The target was a DUF4351 domain-containing protein from Actinomycetes, or possibly one domain of it. The site was a helical surface on which several acidic side chains surround a small leucine patch and an arginine.

Target sequence: MSVDLSFFRSETSQRLRAEGRAEGRAEDVLLILDTRGIEVPDAARERIASCTDLDELRTWLTRAVTATTADDLFTEPEA

Starting antibody Fv: VH: QVQLQQPGTDLVKPGASVKLSCKASGYRFTVNYMHWVKQRPGQGLEWIGNILPLSGRVNQNEKFKNKATLTVDKSSSTAYMHLSSLTSEDSAVYYCAIRMVSGGYWGQGTTLTVSS VL: DIVMTQSQKFMSTSVGDRVSVTCKASQNVGSDLAWYQQKPGQSPKALIYSATNRYSGVPDRFTGSGSGTDFTLTISDVQSEDLTEYFCEQHYSLPYTFGGGTKLEIK

The predicted pose of the binder on its target:
């Protein structure tokens, strides 16, 4: 009984593409903050850069447009 | 493992220019500022400036504004510093460095000698 | 520019002693202060970040203290390999600046 190698290649390919999207979105968050002149401490920078959750990164991307500090990304806005 | 590789030495004539390199590996190059530091024998360390490879944004010590130009090549994960109009005052060891939560990492330094 | 002053260029000590290297900033730099060790012919090695925190792999005998303008690197139980040069660096505001260095020598 042989293992279906196309299954492994397809799952690996989808994972690599998801990792690439997360890396790209994290870079976009950091680019927005840099362009706006928002100081990003090393810990916050590493947290953003290493995030693999695309939904969380989308949230941070949206918040980066109006953030005044890096911590604003990680804090729910007041309703 | 984080590594910053620099050529060990360079010998140049006064008035010439040189482009120093720093090849990075073991971390995400695009999102970390690359710093450049000068050390003359018996002198302290002087911060020259930094560059964020993601945006190309440069922050530079005004003392070096007309001396040093910082660039990156993201595709090769290599940072460059171009030094112009060289004089004996430019003879020094030049380091590249990064600061991360995991550590502060420095290249081995390039010893630049400006000699007629 | 913020001037970082290490008033002692040289300090004599013995193996097993406790020694303190001082660094004074000309303006408040909060805790944006790092300490480096540099052995002859080598690149600097980062010891302390945020004024008080050891990087991973740095021996417990190295302790950073202070905030604002007055900072201290204390080496307890000095080892022979510690007899080298130490300098501070502020990264609170541009341009970042280094102290002039303090060399620890055998007494």
């Amino acid at each position: 009984m042989s293992v279906d190698l196309s299954f492994f290649r397809s799952e690996t390919s989808q994972r690599l593409r998801a990792e690439g999207r997360a890396e790209g979105r994290a870079e976009d968050v950091l680019l927005i903050l840099d362009t706006r002149g928002i100081e990003v401490p090393d810990a916050a920078r590493e947290r953003i850069a290493s995030c693999t959750d695309l939904d969380e990164l989308r949230t941070w991307l949206t918040r980066a447009v109006t953030a005044t500090t890096a911590d604003d990304l990680f804090t729910e806005p007041e309703a | 493992q984080v590594q910053l590789q620099q050529p060990g030495t360079d010998l140049v004539k006064p008035g010439a220019s040189v482009k120093l390199s720093c090849k990075a590996s073991g971390y995400r190059f695009t999102v970390n500022y690359m710093h450049w530091v000068k050390q003359r024998p018996g002198q302290g360390l002087e911060w020259i400036g930094n560059i964020l490879p993601l945006s190309g944004r440069v922050n530079q010590n005004e003392k070096f504004k007309n001396k040093a130009t910082l660039t990156v090549d993201k595709s090769s994960s290599t940072a460059y510093m171009h030094l112009s109009s060289l004089t004996s005052e430019d003879s020094a060891v030049y380091y590249c460095a990064i600061r991360m939560v995991s550590g502060g990492y420095w290249g081995q330094g390039t010893t630049l000698t400006v000699s007629s | 520019d913020i001037v970082m002053t290490q008033s002692q260029k040289f300090m004599s000590t013995s193996v097993g002693d406790r020694v303190s290297v001082t660094c004074k900033a000309s303006q408040n730099v909060g805790s944006d202060l790092a300490w480096y060790q540099q052995k002859p012919g080598q690149s600097p090695k980062a010891l302390i970040y945020s004024a008080t925190n050891r990087y991973s792999g740095v021996p417990d005998r190295f302790t950073g203290s202070g905030s604002g303008t007055d900072f201290t690197l204390t080496i307890s139980d000095v080892q022979s390999e510690d007899l080298t040069e130490y300098f501070c660096e502020q990264h609170y505001s541009l341009p970042y600046t280094f102290g002039g260095g303090t060399k620890l020598e055998i007494k």

Heavy-chain and light-chain residues are marked HC and LC and numbered sequentially along each chain; unmarked residues belong to the target. All structures and binding effects described here were computed, not measured.

The starting design met the site through its heavy chain. In CDR-H1, HC R28 and HC T30 made polar contacts with E27, while HC V31 lay against L30 and hydrogen-bonded to R45 through its backbone. In CDR-H2, HC L54 rested on E27, L30 and L31, and HC L52, HC S55 and HC R57 gathered around D34. In CDR-H3, HC M100 and HC V101 reached E46.

The first candidate, HC V31L+S55W+S102N, gave a large predicted loss of affinity. The model could not place it reliably on the target. Leucine enlarged the side chain beside L30, and tryptophan removed the hydroxyl that had bonded to D34, whereas HC S102 had only grazed E46. Crowding or the missing bond may have mattered, but the effects could not be separated.

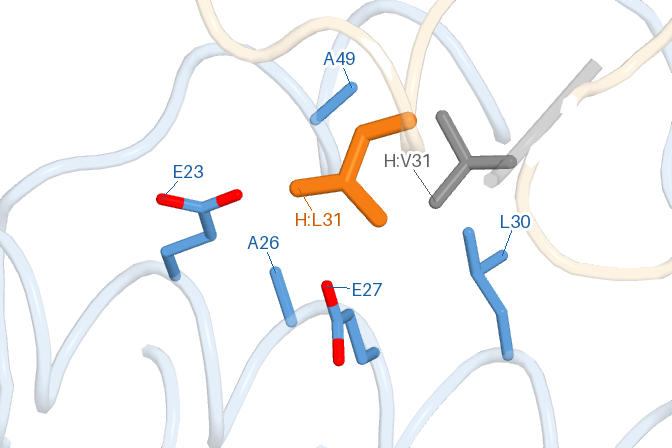
HC V31L near target E27, L30 and A49, with the old side chain gray, the new one orange and target residues blue. Each close-up shows one of several predicted models, with close polar atoms joined by dashes; the text counts only contacts that most of the models share.

With HC Y33E+L52G+L54W, predicted affinity fell sharply, and no dependable binding geometry emerged. Glutamate introduced a negative charge near D34, glycine removed the side chain that had leaned on that aspartate, and tryptophan put a large ring where leucine had fitted against L30 and L31. Any of these could have been costly.

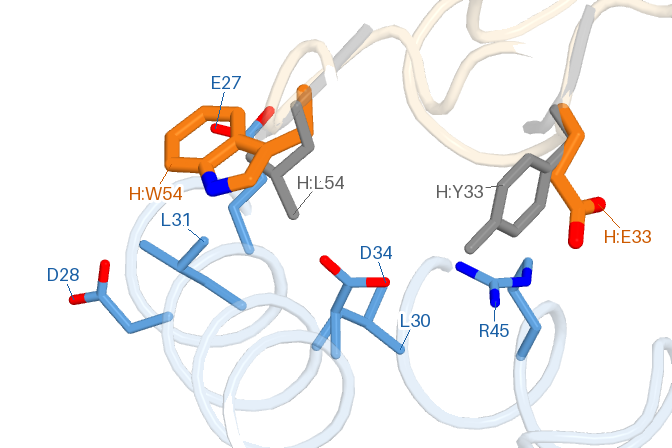
HC L54W and HC Y33E, overlaid on the earlier design's pose, near target L30, L31, D34 and R45.

HC V31H+L54Y+R99K was much less likely to bind, by the model. Its position on the target was uncertain. HC R99 had scarcely reached D42, and lysine kept its charge, so suspicion fell mainly on the larger, more polar rings that replaced the aliphatic side chains on L30.

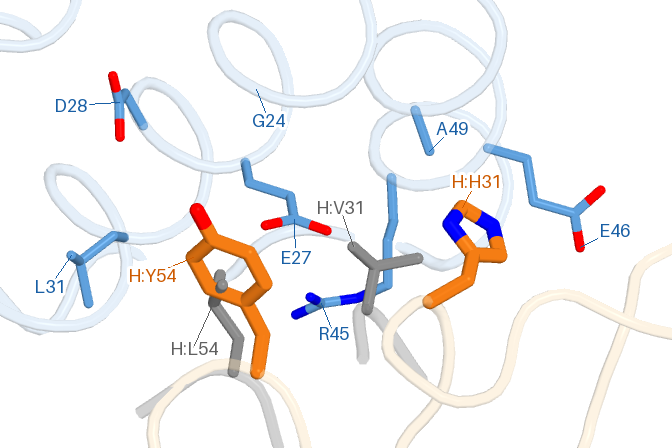
HC V31H and HC L54Y, superimposed on the earlier pose, with target E27, L31, R45 and A49.

The combination HC L54Q+R57H+R99Q also brought a large predicted loss. No convincing complex was found. Glutamine made the contact with the leucine patch polar, and the shorter, mostly neutral histidine was a poor substitute for the arginine paired with D34. Giving up arginines may also have weakened the general attraction to this acidic surface.

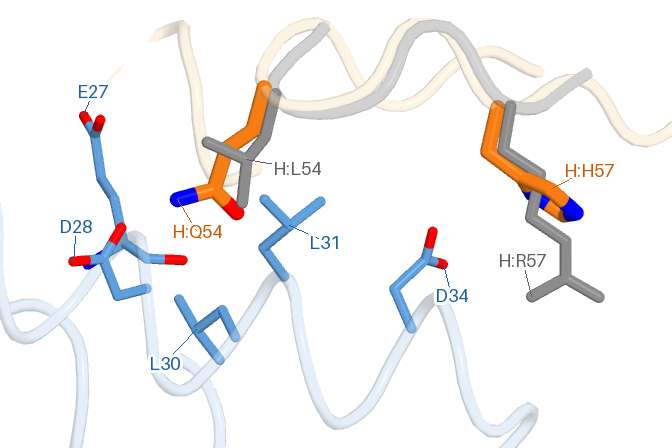
HC L54Q and HC R57H, placed on the earlier pose, beside target L30, L31 and D34.

Predicted affinity decreased with the single replacement HC V101Y. Valine had nestled against D42, A43 and E46, with its backbone hydrogen-bonded to E46. The tyrosine candidate could not be positioned with confidence, which suggested that a long aromatic side chain did not suit this spot.

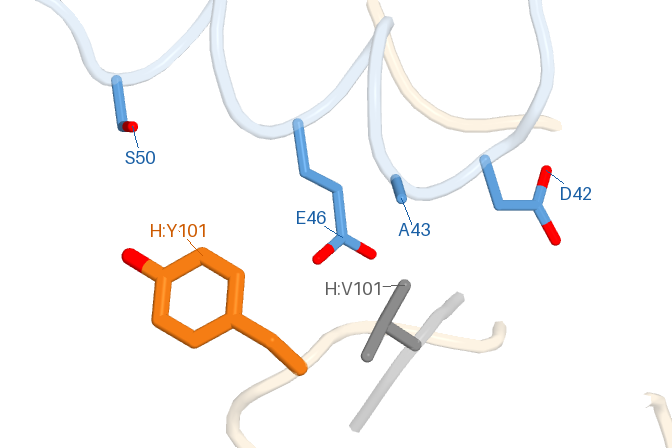
HC V101Y with target D42, A43 and E46.

HC L52Y produced a predicted gain. Leucine had touched only D34, whereas tyrosine kept that contact and extended to R45. An aromatic ring offers a broad face to an arginine side chain, and this added contact probably accounted for the gain. The candidate became the best design so far.

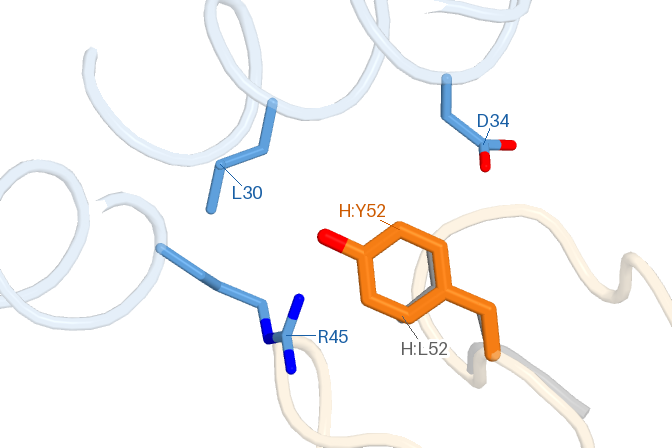
HC L52Y with target L30, D34 and R45.

Adding HC N32Y to it lowered predicted affinity greatly. The asparagine had made no lasting contact, while the tyrosine lay against R45 and E46. New polar contacts appeared from HC R28 to E23, HC Y33 to D34 and HC Y52 to R45. However, HC L54 left L30, and HC R57 no longer lay closely against D34. The interface may have shifted unfavorably, though the contacts did not explain so large a loss.

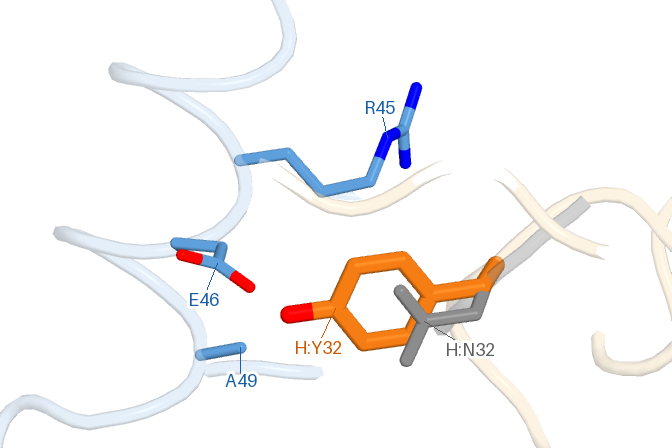
HC N32Y beside target R45, E46 and A49.

For HC V31D+R57S+R99S, the predicted loss was large. The model settled on no reliable arrangement. Aspartate put a charge where valine had contacted L30 and A49, and serine at HC 57 could not reproduce the salt bridge to D34. Together, the replacements made the binder considerably more negative, a likely handicap against an acidic site.

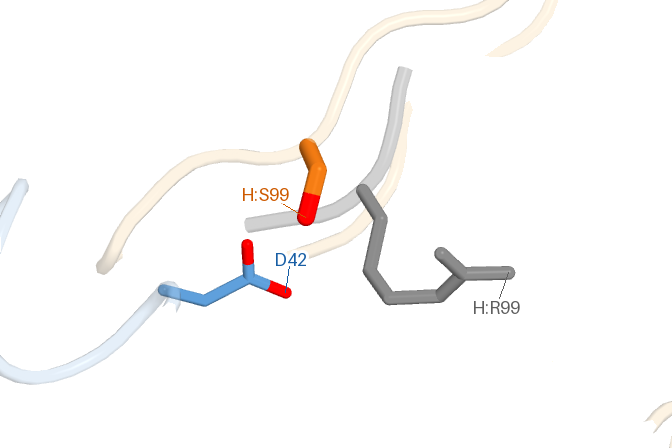
HC R99S, overlaid on the earlier pose, near target D42.

HC T30A+Y52W+S55G made binding far less likely, by the model. How it would sit on the target remained unclear. Alanine and glycine removed the hydroxyls that had bonded to E27 and D34, respectively, and tryptophan changed the ring lying against D34 and R45. The lost hydrogen bonds were a plausible cause, so tryptophan could not be judged separately.

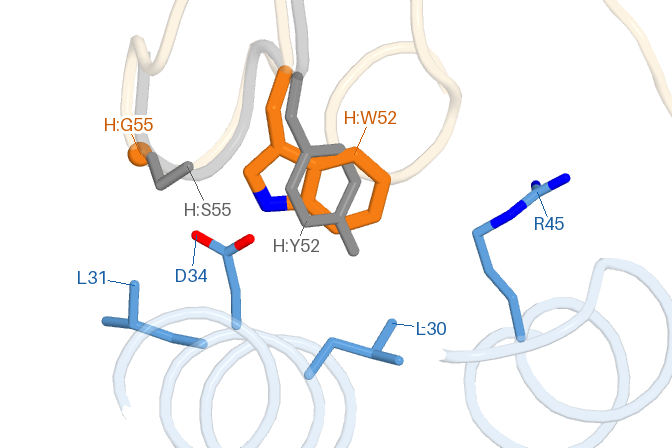
HC Y52W and HC S55G near target L30, L31, D34 and R45.

Predicted affinity dropped steeply with HC T30S+L54F+R57K. The replacements preserved a hydroxyl for E27, a hydrophobic group for the leucine patch and a positive charge for D34, yet no trustworthy complex resulted. Shape probably mattered as well as chemical class: phenylalanine is bulkier than leucine, and lysine lacks the flat guanidinium group with which arginine grips a carboxylate.

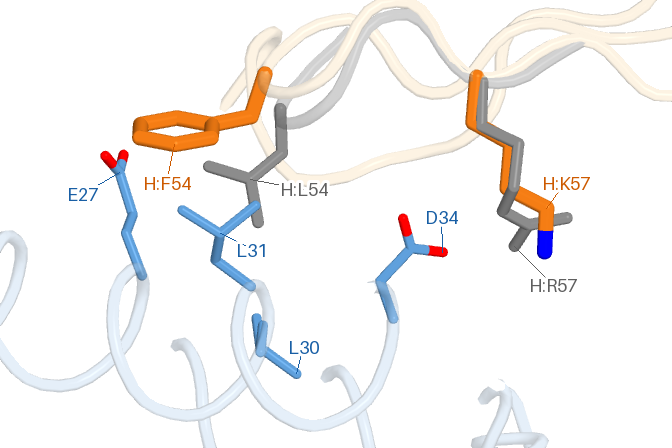
HC L54F and HC R57K, superimposed on the earlier pose, with target E27, L30, L31 and D34.

HC V101P caused a large predicted loss. This candidate, too, had no well-defined placement. Proline lacks a backbone NH and restricts the shape of a loop, so it may have disturbed both the backbone bond to E46 and the fit against D42 and A43. Neither proline nor tyrosine had matched the compact valine.

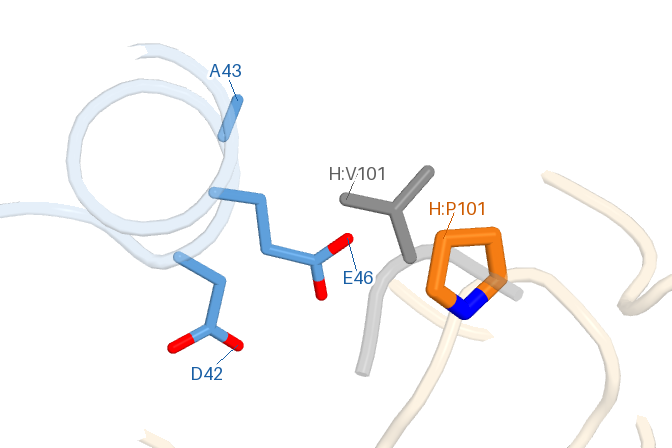
HC V101P, placed on the earlier pose, beside target D42, A43 and E46.

HC R28H+Y33H+R99T left predicted affinity essentially unchanged. HC H28 hydrogen-bonded to E23 and E27, replacing the arginine's salt bridge to E27 and its bonds to the backbone of E23 and A49. HC T99 bonded to D42 and, through its backbone, to R45. Meanwhile, HC 33 lost its contact with R45, and HC T30 its bond to E27. Gains and losses apparently balanced, and the HC L52Y design was retained.

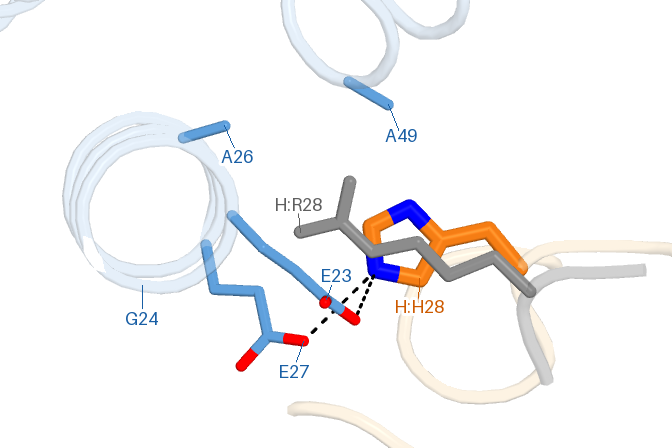
HC R28H with target E23, E27 and A49.

Predicted affinity increased with HC R28L+N32Y+Y33F. HC L28 rested on E23 without the arginine's polar bonds, HC Y32 lay against R45 and A49, and HC F33 only brushed R45. Elsewhere, HC V31 reached E27, HC R99 reached D42, and HC Y52 hydrogen-bonded to R45, while HC R57 and HC V101 lost some close contact with D34 and E46, respectively.

HC N32Y alone had given a large predicted loss, so its effect evidently depended on its neighbors. The accompanying replacements may have let the ring settle without pulling HC L54 off L30. All three were carried forward in the new best design so far.

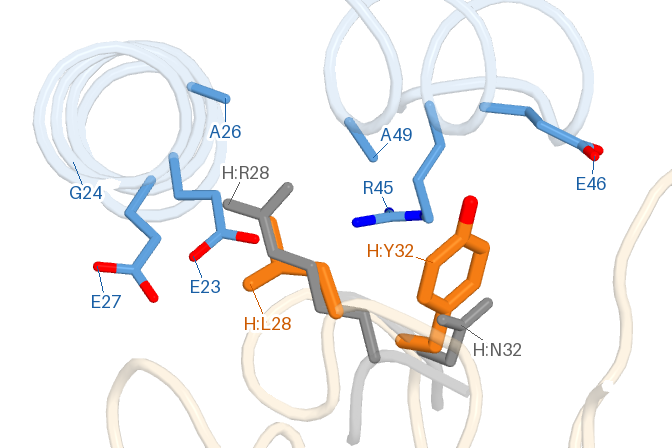
HC R28L and HC N32Y near target E23, E27, R45 and A49.

The candidate HC R57N+R99H+S102K was far less likely to bind, by the model. HC H99 hydrogen-bonded to D42, but HC K102, like the serine before it, hardly touched E46. HC N57 lost the salt bridge to D34, HC S55 lost its bond to the same residue, and HC L54 slipped off L30. New contacts from HC L28 to A49, and from HC Y32 and HC V101 to E46, apparently could not make up for the loosened CDR-H2.

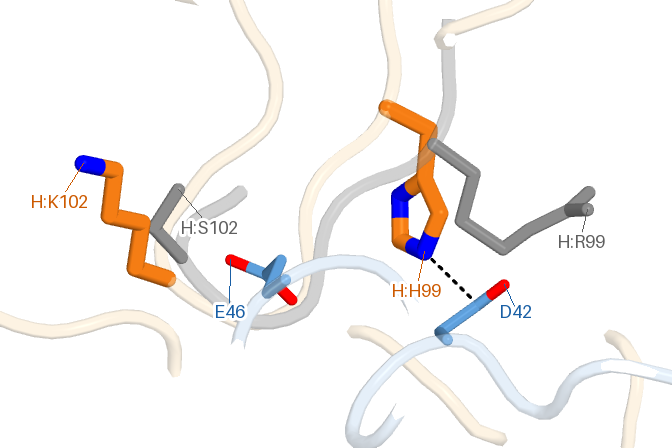
HC R99H and HC S102K with target D42 and E46.

A large predicted loss followed HC L28Y+Y32K+Y52N. The model gave no credible placement. Tyrosine added bulk beside E23, and the other replacements removed the aromatic rings that had engaged R45. Lysine also brought a positive charge near that arginine, which may have compounded the damage.

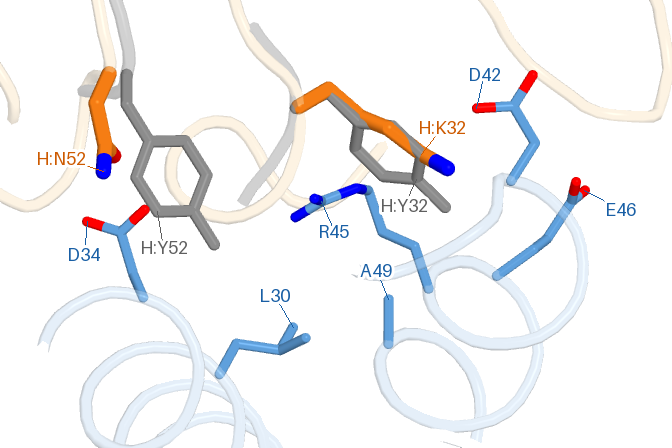
HC Y32K and HC Y52N, overlaid on the earlier pose, near target D34, R45 and A49.

HC M100R + LC V29I+S31N raised predicted affinity. Methionine had merely rested against E46, whereas arginine formed a salt bridge with it. HC Y32 also gained a hydrogen bond to E46, as the backbone of HC V101 lost its own. Neither light-chain position made steady target contact before or after, so the salt bridge was the likeliest cause, although it was not tested alone. This candidate became the best design so far.

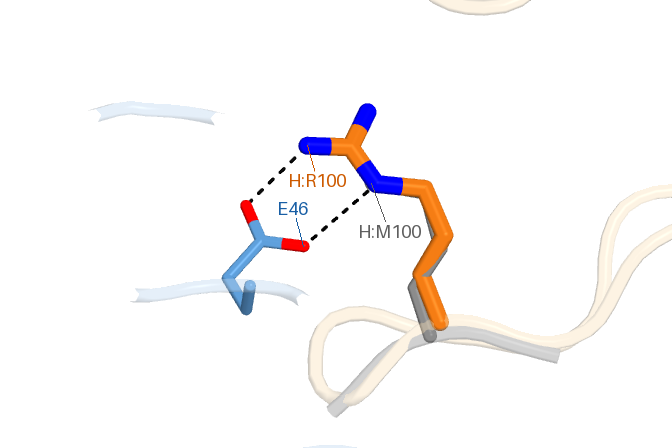
HC M100R beside target E46.

With HC T30E, predicted affinity decreased sharply. Threonine had lain against E27 and hydrogen-bonded to it. Glutamate instead placed a negative charge close to that carboxylate, probably turning an attraction into a repulsion.

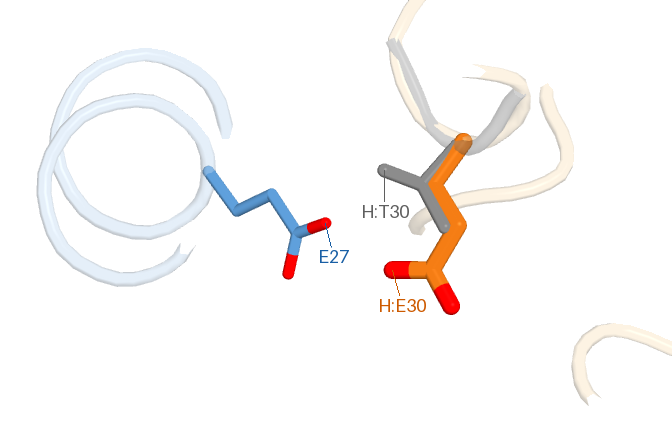
HC T30E beside target E27.

The best design overall carried HC R28L+N32Y+Y33F+L52Y+M100R and LC V29I+S31N. Its interface was modelled with confidence, and its predicted affinity was far higher than that of the starting design.

Final sequence: VH: QVQLQQPGTDLVKPGASVKLSCKASGYLFTVYFMHWVKQRPGQGLEWIGNIYPLSGRVNQNEKFKNKATLTVDKSSSTAYMHLSSLTSEDSAVYYCAIRRVSGGYWGQGTTLTVSS VL: DIVMTQSQKFMSTSVGDRVSVTCKASQNIGNDLAWYQQKPGQSPKALIYSATNRYSGVPDRFTGSGSGTDFTLTISDVQSEDLTEYFCEQHYSLPYTFGGGTKLEIK

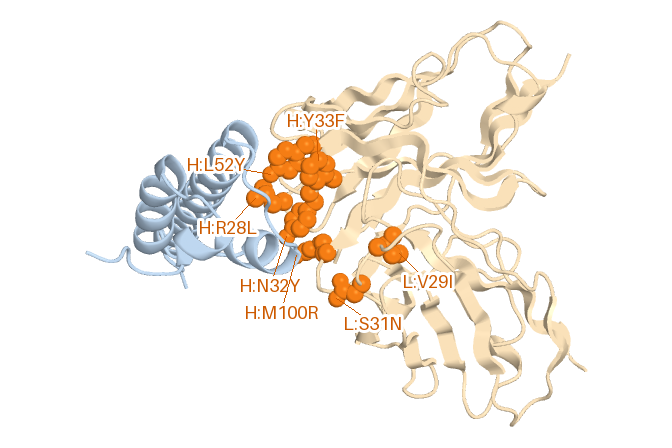
The final complex, with the target pale blue, the binder pale orange and side chains that differ from the start shown as orange spheres.

The predictions favored a heavy chain that answered the target's acids with positive charges and hydroxyls. In the final design, arginines at HC 57, 99 and 100 paired with D34, D42 and E46, while HC T30 and HC S55 hydrogen-bonded to E27 and D34. Modest aliphatic side chains suited the remaining surface: HC V31 and HC L54 on the leucine patch, HC V101 against D42 and A43, and HC L28 on E23. Tyrosines at HC 52 and 32 engaged R45, the latter favored only in company with HC L28 and HC F33.

The predictions disfavored an acid facing E27, and tyrosine or proline at HC 101. They also argued against bulky or polar residues at HC 31 and 54, and against giving up the polar contacts to D34, although that evidence came from combined replacements.